# Mutating a minibinder on the helical face of cingulin

The binder covered a long strip of helical surface on a protein annotated as cingulin from Streptococcus, possibly one domain of it. Leucines, a methionine and aromatic side chains ran down the middle of the strip, with glutamates and arginines along its edges. All structures and binding effects described here came from a prediction model, and none was measured in a lab.

Target: MEKLDDLQRALRKKQLELEQLEDDYYNHSNSISEQFCELDSRRSELEALLQETYEATNYSLRQDDVINEESFHLMNQIIESFQIELDTEYDNERRNLLDLEEERKQTYVKERYAIEQTLEEIQKEKRQL

Starting binder, 63 residues in three helices: MAEEIPKFFAKFLKKLAEDGSVFSHLPKRLAKIVEKYKNDEVLSPEEKLLAQFLIDIMKEEEK

Computed backbone of the complex, before any changes:
């Protein structure tokens, strides 16, 4: 009687721990997904502005009015520098998010497995009563 | 430099500065360039032009 009540209490406690684990993983997964969306949106916006600058600079160079040719070449160098930096930072941040996502998934799988094993052991003891 | 070319690049720099949480190194690089300019440190030709763009943007926002 008291032993069965103890096992039922332990079962409910572990079931609540599993529910909390699932909620935490779901919330973390949503946060990472939002960061991916923000990363892509920010990159797209900056790329469009860089492309517009590049097109305007090269149009000016093709007009055969070369009064400020050196300034336009310096601007193209600056645009190229920011394009490389943007690509590099995007790749690094994207890699960081992928690594974070994988790390959280592996932690979640391990923790869920441990809880599920404890639940199985409790249920085995209940059956032997 | 044609006025439209500085406007597109100024818009790029403003967008880059508005959200440092996504591309944190780019806004820090720009802030460092401004500090070097204010402290009379040696700047590359590119850094000098960037610093001038950033200063012009700040002056426009004051008006």
């Amino acid at each position: 009687m008291e032993k069965l009540d103890d096992l039922q209490r332990a079962l409910r406690k572990k079931q609540l721990e599993l529910e909390q684990l699932e909620d935490d993983y779901y919330n973390h997964s949503n946060s990472i997904s939002e960061q991916f969306c923000e990363l892509d949106s920010r990159r797209s916006e900056l790329e469009a502005l860089l492309q517009e600058t590049y097109e305007a600079t090269n149009y000016s160079l093709r007009q055969d009015d070369v009064i400020n040719e050196e300034s336009f070449h310096l601007m193209n160098q600056i645009i190229e520098s920011f394009q490389i930096e943007l690509d590099t930072e995007y790749d690094n941040e994207r890699r960081n998010l992928l690594d974070l996502e994988e790390e959280r998934k592996q932690t979640y799988v391990k923790e869920r497995y441990a809880i599920e094993q404890t639940l199985e052991e409790i249920q085995k003891e209940k059956r032997q009563l | 430099m044609a006025e439209e070319i500085p406007k597109f690049f100024a818009k790029f720099l403003k967008k880059l500065a508005e959200d440092g949480s996504v591309f944190s190194h780019l806004p820090k690089r720009l802030a460092k360039i401004v500090e070097k300019y204010k402290n009379d440190e040696v700047l590359s030709p590119e850094e000098k032009l960037l610093a001038q763009f950033l200063i012009d943007i700040m002056k426009e926002e004051e008006k």

Each mutant was compared with the baseline, meaning the best design up to that point. Mutations always refer to the binder.

## The central strip

Mutant 1 combined Phe12 to Tyr with Leu16 to Phe. Both original residues lay against the target's Leu46 and Phe82, and Phe12 also reached its Leu49 and Leu50. The pair ranked worse, and the model could not place the binder reliably. A hydroxyl among leucines or extra bulk next door could have been responsible.

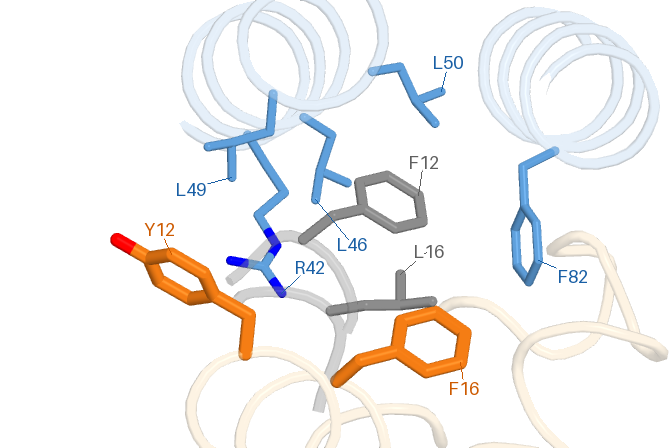
Phe12 to Tyr and Leu16 to Phe laid onto the baseline pose near target Leu46 and Phe82, with old side chains gray, new ones orange and target residues blue. Throughout, dashed lines are the polar contacts of just the one model drawn; the text follows the consensus of the predictions, so the two can differ.

Mutant 2 changed Glu46 to Tyr and Leu50 to Met on the third helix. Glu46 had touched the target's Leu74 and Ile78, and Leu50 its Ile78 and Phe82. Predicted affinity fell, leaving no dependable pose. Both replacements can suit greasy surfaces, so shape may have been the trouble.

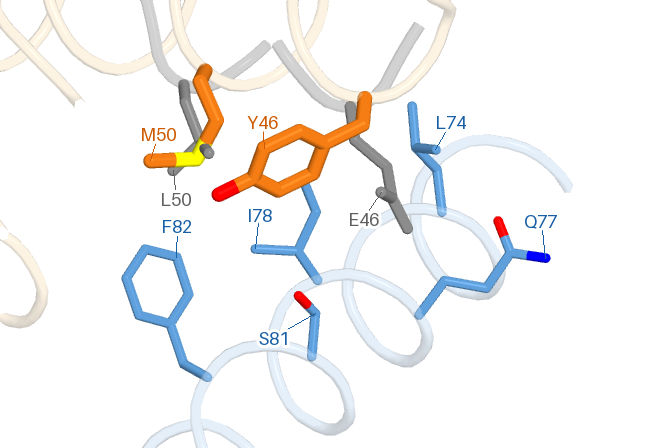
Glu46 to Tyr and Leu50 to Met on the baseline pose, near target Leu74, Ile78 and Phe82.

Mutant 3 carried Leu16 to Asn, Leu26 to Ile and Leu30 to Asn. All three leucines met the target's Phe82. Leu16 also met its Leu46, while Leu26 touched its Glu85 and Leu86 and made a backbone hydrogen bond to its Glu89. This ranked worse, with an uncertain binding mode. Two polar amides may have been too much around one aromatic ring.

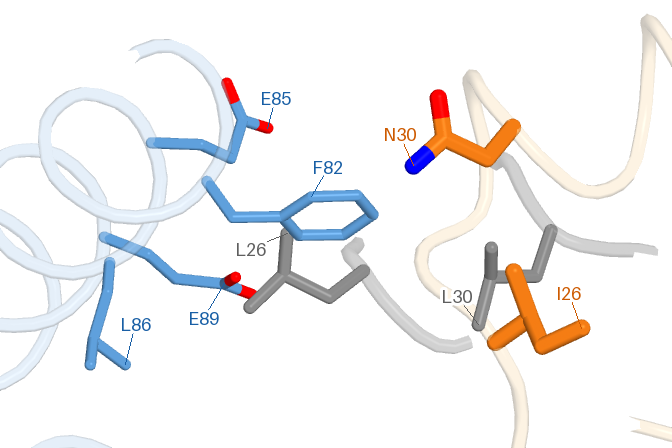
Leu26 to Ile and Leu30 to Asn on the baseline pose, near target Phe82, Leu86 and Glu89.

Mutant 4 took Leu30 to Asn alone, at a position whose only target partner was Phe82. Predicted affinity dropped, and no convincing complex emerged. In this starting design, the leucine may have helped cover that ring or support the binder's fold.

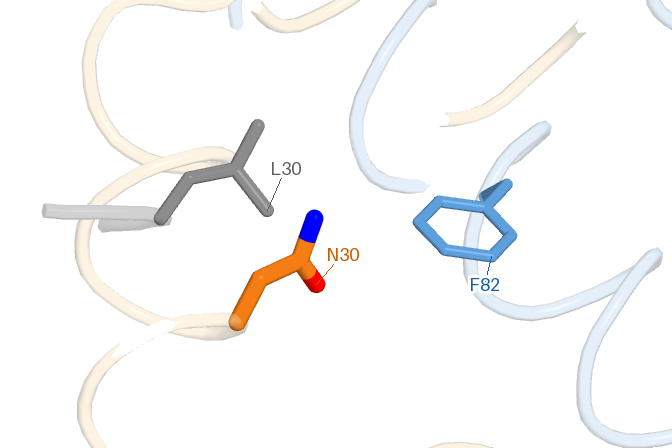
Leu30 to Asn beside target Phe82.

## The two ends of the strip and the sites between

Mutant 5 changed Ala2 to His, where the alanine only grazed the target's Phe72. The ranking hardly moved, so the baseline stayed. His2 rested on the target's Val66 and Phe72, but the binder's Phe8 lost touch with target Ala56. The gain and loss may have cancelled.

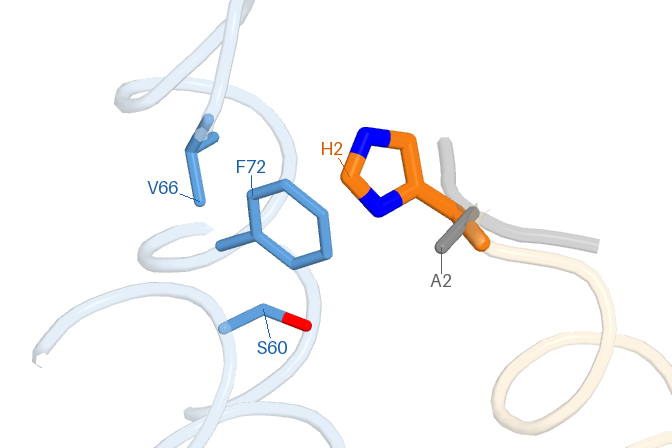
Ala2 to His near target Val66 and Phe72.

Mutant 6 combined Ala2 to Ser, beside the target's Phe72, with Val22 to Tyr and Phe23 to Arg at the opposite end. Val22 had touched the target's Leu39 and Arg42. Phe23 had sat among those two and its Arg43, Leu46, Leu86, Glu89 and Tyr90. The mutant ranked worse and had no trustworthy pose. I suspect position 23, where a well-surrounded ring became a positive charge near two arginines, though it was not tested alone.

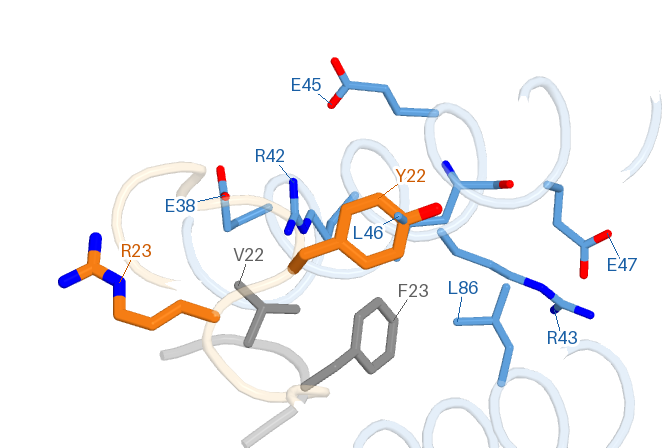
Phe23 to Arg and Val22 to Tyr on the baseline pose, near target Arg42, Arg43 and Leu46.

In mutant 7, Phe9 went to His and Glu46 to Arg. Phe9 had been nestled against the target's Thr53, Met75, Ile78 and Phe82, and Glu46 against its Leu74 and Ile78. Predicted affinity declined, and the placement became doubtful. A polar ring probably suited that oily patch poorly, although the charge reversal could also have contributed.

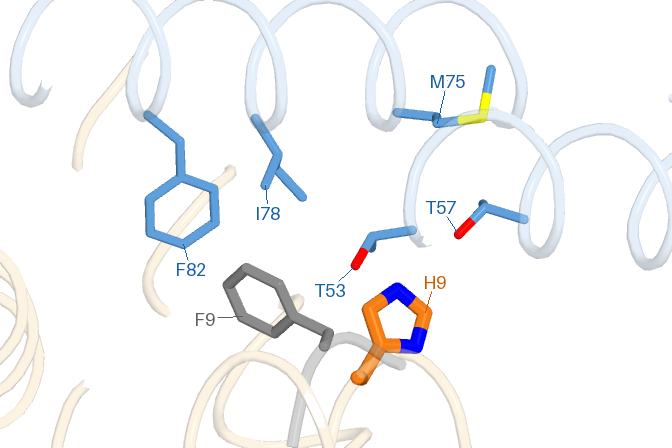
Phe9 to His among target Thr53, Met75, Ile78 and Phe82.

Mutant 8 brought together Met1 to Asn, Lys11 to Val and Leu26 to Lys. Met1 had no consistent partner, Lys11 lay on the target's Leu49, and Leu26 spanned its Phe82, Glu85 and Leu86, with the backbone bond to Glu89. It ranked below the baseline, without a reliable pose. The nearby glutamates may not have compensated for putting lysine against two hydrophobic residues.

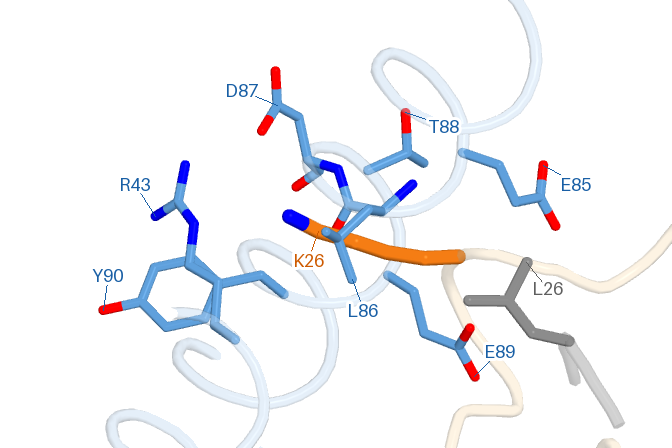
Leu26 to Lys on the baseline pose, near target Glu85, Leu86 and Glu89.

Mutant 9 changed Leu16 to Arg, Phe23 to Asp and Glu46 to Leu. Leu16 had bridged the target's Leu46 and Phe82, Phe23 had filled the pocket between its Leu39 and Tyr90, and Glu46 had touched its Leu74 and Ile78. Predicted affinity fell, and the docking was unresolved. Burying two charges would be costly, even with arginines available to pair with the aspartate.

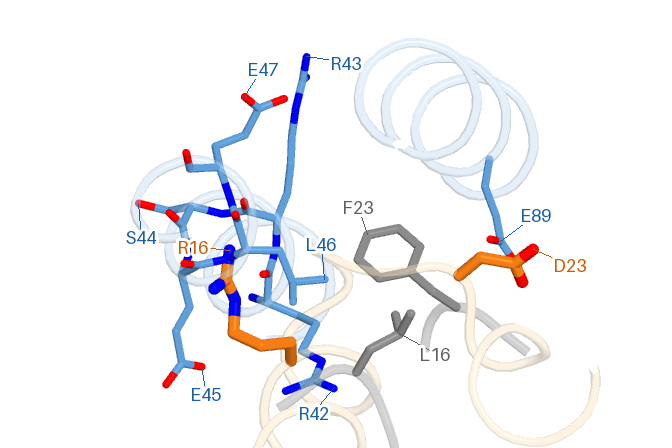
Phe23 to Asp and Leu16 to Arg on the baseline pose, near target Arg42, Arg43 and Leu46.

## The first helix and the rim

Mutant 10 paired Leu13 to Trp with Leu16 to Ile. Leu13 had only brushed the target's Phe82, whereas Leu16 sat against both that ring and target Leu46. The pair ranked worse and could not be positioned with confidence. Tryptophan may have crowded the site, or isoleucine's branch near the backbone may have fitted the helix poorly.

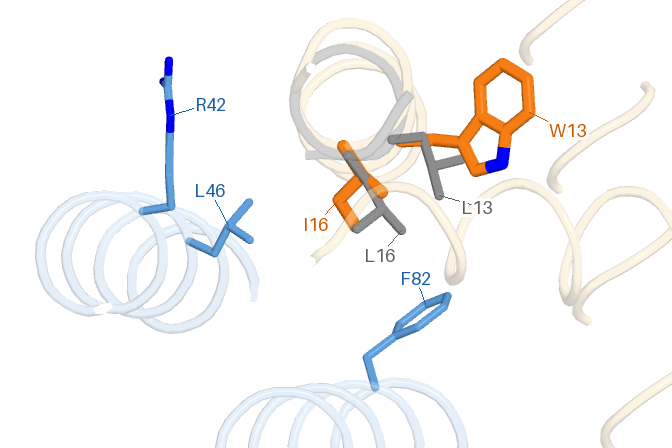
Leu16 to Ile and Leu13 to Trp near target Leu46 and Phe82.

Mutant 11 isolated Phe12 to Tyr, in the pocket formed by the target's Leu46, Leu49, Leu50 and Phe82. Predicted affinity went down, and the model settled on no clear pose. One added hydroxyl was enough, probably because these side chains offered it neither room nor a hydrogen-bond partner. This mutation could by itself account for mutant 1.

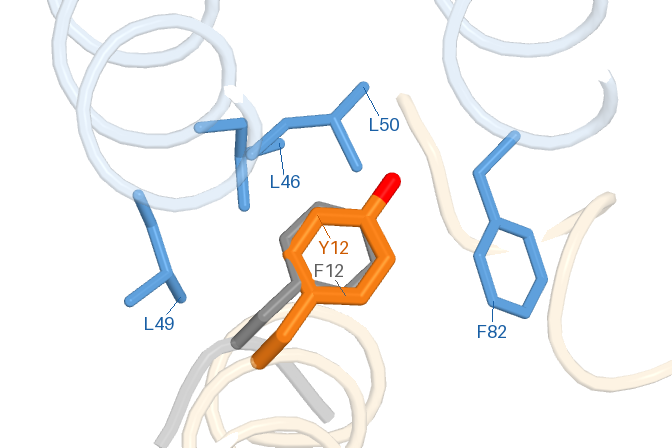
Phe12 to Tyr among target Leu46, Leu49, Leu50 and Phe82.

Mutant 12 changed Tyr37 to Lys on the second helix, where the tyrosine made no lasting target contact. It ranked about level with the baseline and was not kept. Lysine stayed clear of the target too, which likely explained the indifference.

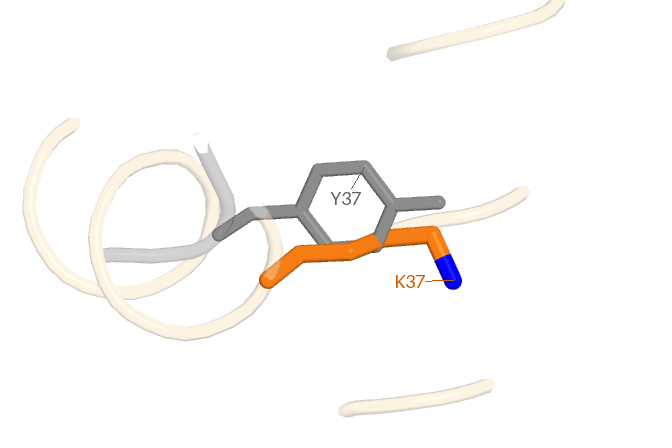
Tyr37 to Lys, with no target residue close enough to draw.

Mutant 13 combined Phe8 to Leu, His25 to Asn and Ile33 to Val. Phe8 had covered the target's Glu52, Thr53 and Ala56, His25 had touched its Glu89 and bonded to it through the backbone, and Ile33 had no regular partner. This ranked better, and all three mutations entered the baseline. Leu8 kept only Glu52 and Thr53, Asn25 preserved both interactions with Glu89, and Val33 remained off the interface. These contacts did not explain the gain or single out a cause.

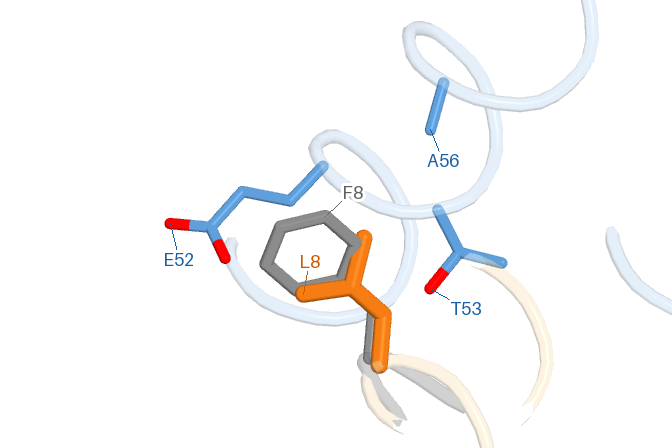
Phe8 to Leu near target Glu52, Thr53 and Ala56.

## The second helix and the charged edge

Mutant 14 changed Ser24 to Pro. In the new baseline, the serine made a backbone hydrogen bond to the target's Glu89. Predicted affinity rose, and the mutation was carried forward. Pro24 lost that bond and only skimmed Glu89. Proline often suits the start of a helix, so stiffening the backbone here may have outweighed the loss.

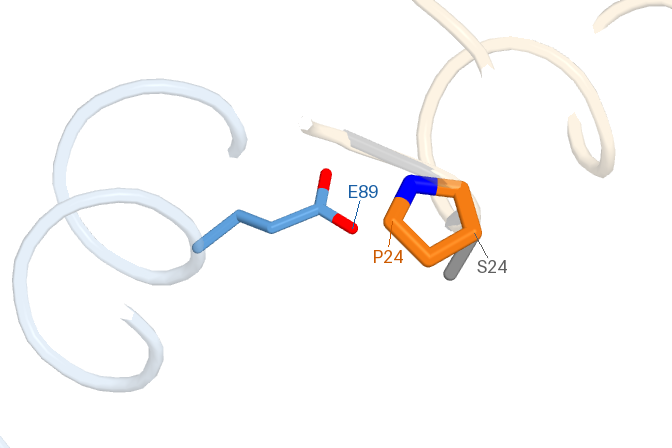
Ser24 to Pro beside target Glu89.

Mutant 15 paired Val22 to Ile with Leu30 to Asn. Val22 now touched the target's Glu38, Leu39 and Arg42, while Leu30 scarcely reached its Phe82. The pair ranked far better and became the baseline. Ile22 lay against Arg42 alone, and Asn30 settled onto Phe82. The binder's Leu13 also gained a firm contact with Phe82, and its Glu46 with target Gln77, suggesting a small shift in fit.

Asn30 had ranked worse alone in mutant 4, so its effect probably depended on Ile22 or the mutations adopted since. Neither member of this pair could be credited separately.

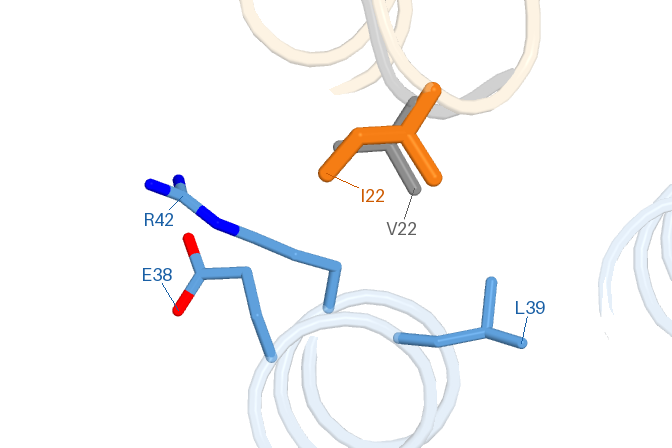
Val22 to Ile near target Glu38, Leu39 and Arg42.

Mutant 16 combined Phe12 to Tyr with Lys15 to Gly. Phe12 still occupied its pocket of target leucines and Phe82. Lys15 lay along the target's Glu45, Leu46 and Leu49, forming a salt bridge with Glu45 despite the like charge of nearby target Arg42. Predicted affinity fell sharply, with no credible pose, and the baseline stayed. Tyrosine had already fared poorly alone, while glycine removed the salt bridge and probably loosened the helix.

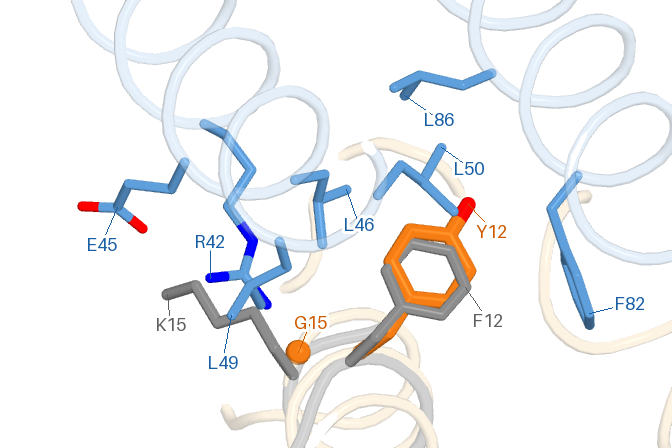
Phe12 to Tyr and Lys15 to Gly near target Glu45, Leu46, Leu49 and Phe82.

## The whole interface

Mutant 15 was the best overall, ranking far above the start with a confidently predicted interface. It carried Leu8, Ile22, Pro24, Asn25, Asn30 and Val33.

Its sequence: MAEEIPKLFAKFLKKLAEDGSIFPNLPKRNAKVVEKYKNDEVLSPEEKLLAQFLIDIMKEEEK

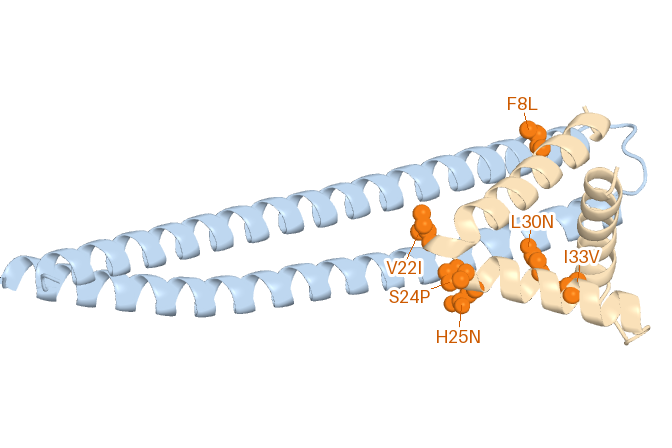
The final complex, with the target pale blue, the binder pale orange and side chains that differ from the start as orange spheres.

The predictions favored a hydrophobic center, with the binder's Phe9, Phe12, Leu13, Leu16, Leu26 and Leu50 around target Phe82, and its Phe23 in the pocket by target Leu39, Leu86 and Tyr90. The evidence was cleanest for Phe12, since the others changed only in combinations. The binder's Ile5, Leu49 and Phe53, never varied, extended the cover over target Leu74, Met75 and Ile78.

At the edges, the favored design paired the binder's Lys15 with target Glu45, its Asp19 with Arg42 and its Arg29 with Glu85. The backbone at binder positions 25 and 26 bonded to target Glu89. Changes that ranked better lay around the rim, including proline at 24 and, only in the later background, asparagine at 30.

The predictions argued against tyrosine at 12 and, less directly, against polar or charged side chains at 9, 16, 23 and 26. They gave little reason to chase extra contacts at position 2, or to change Tyr37 away from the interface.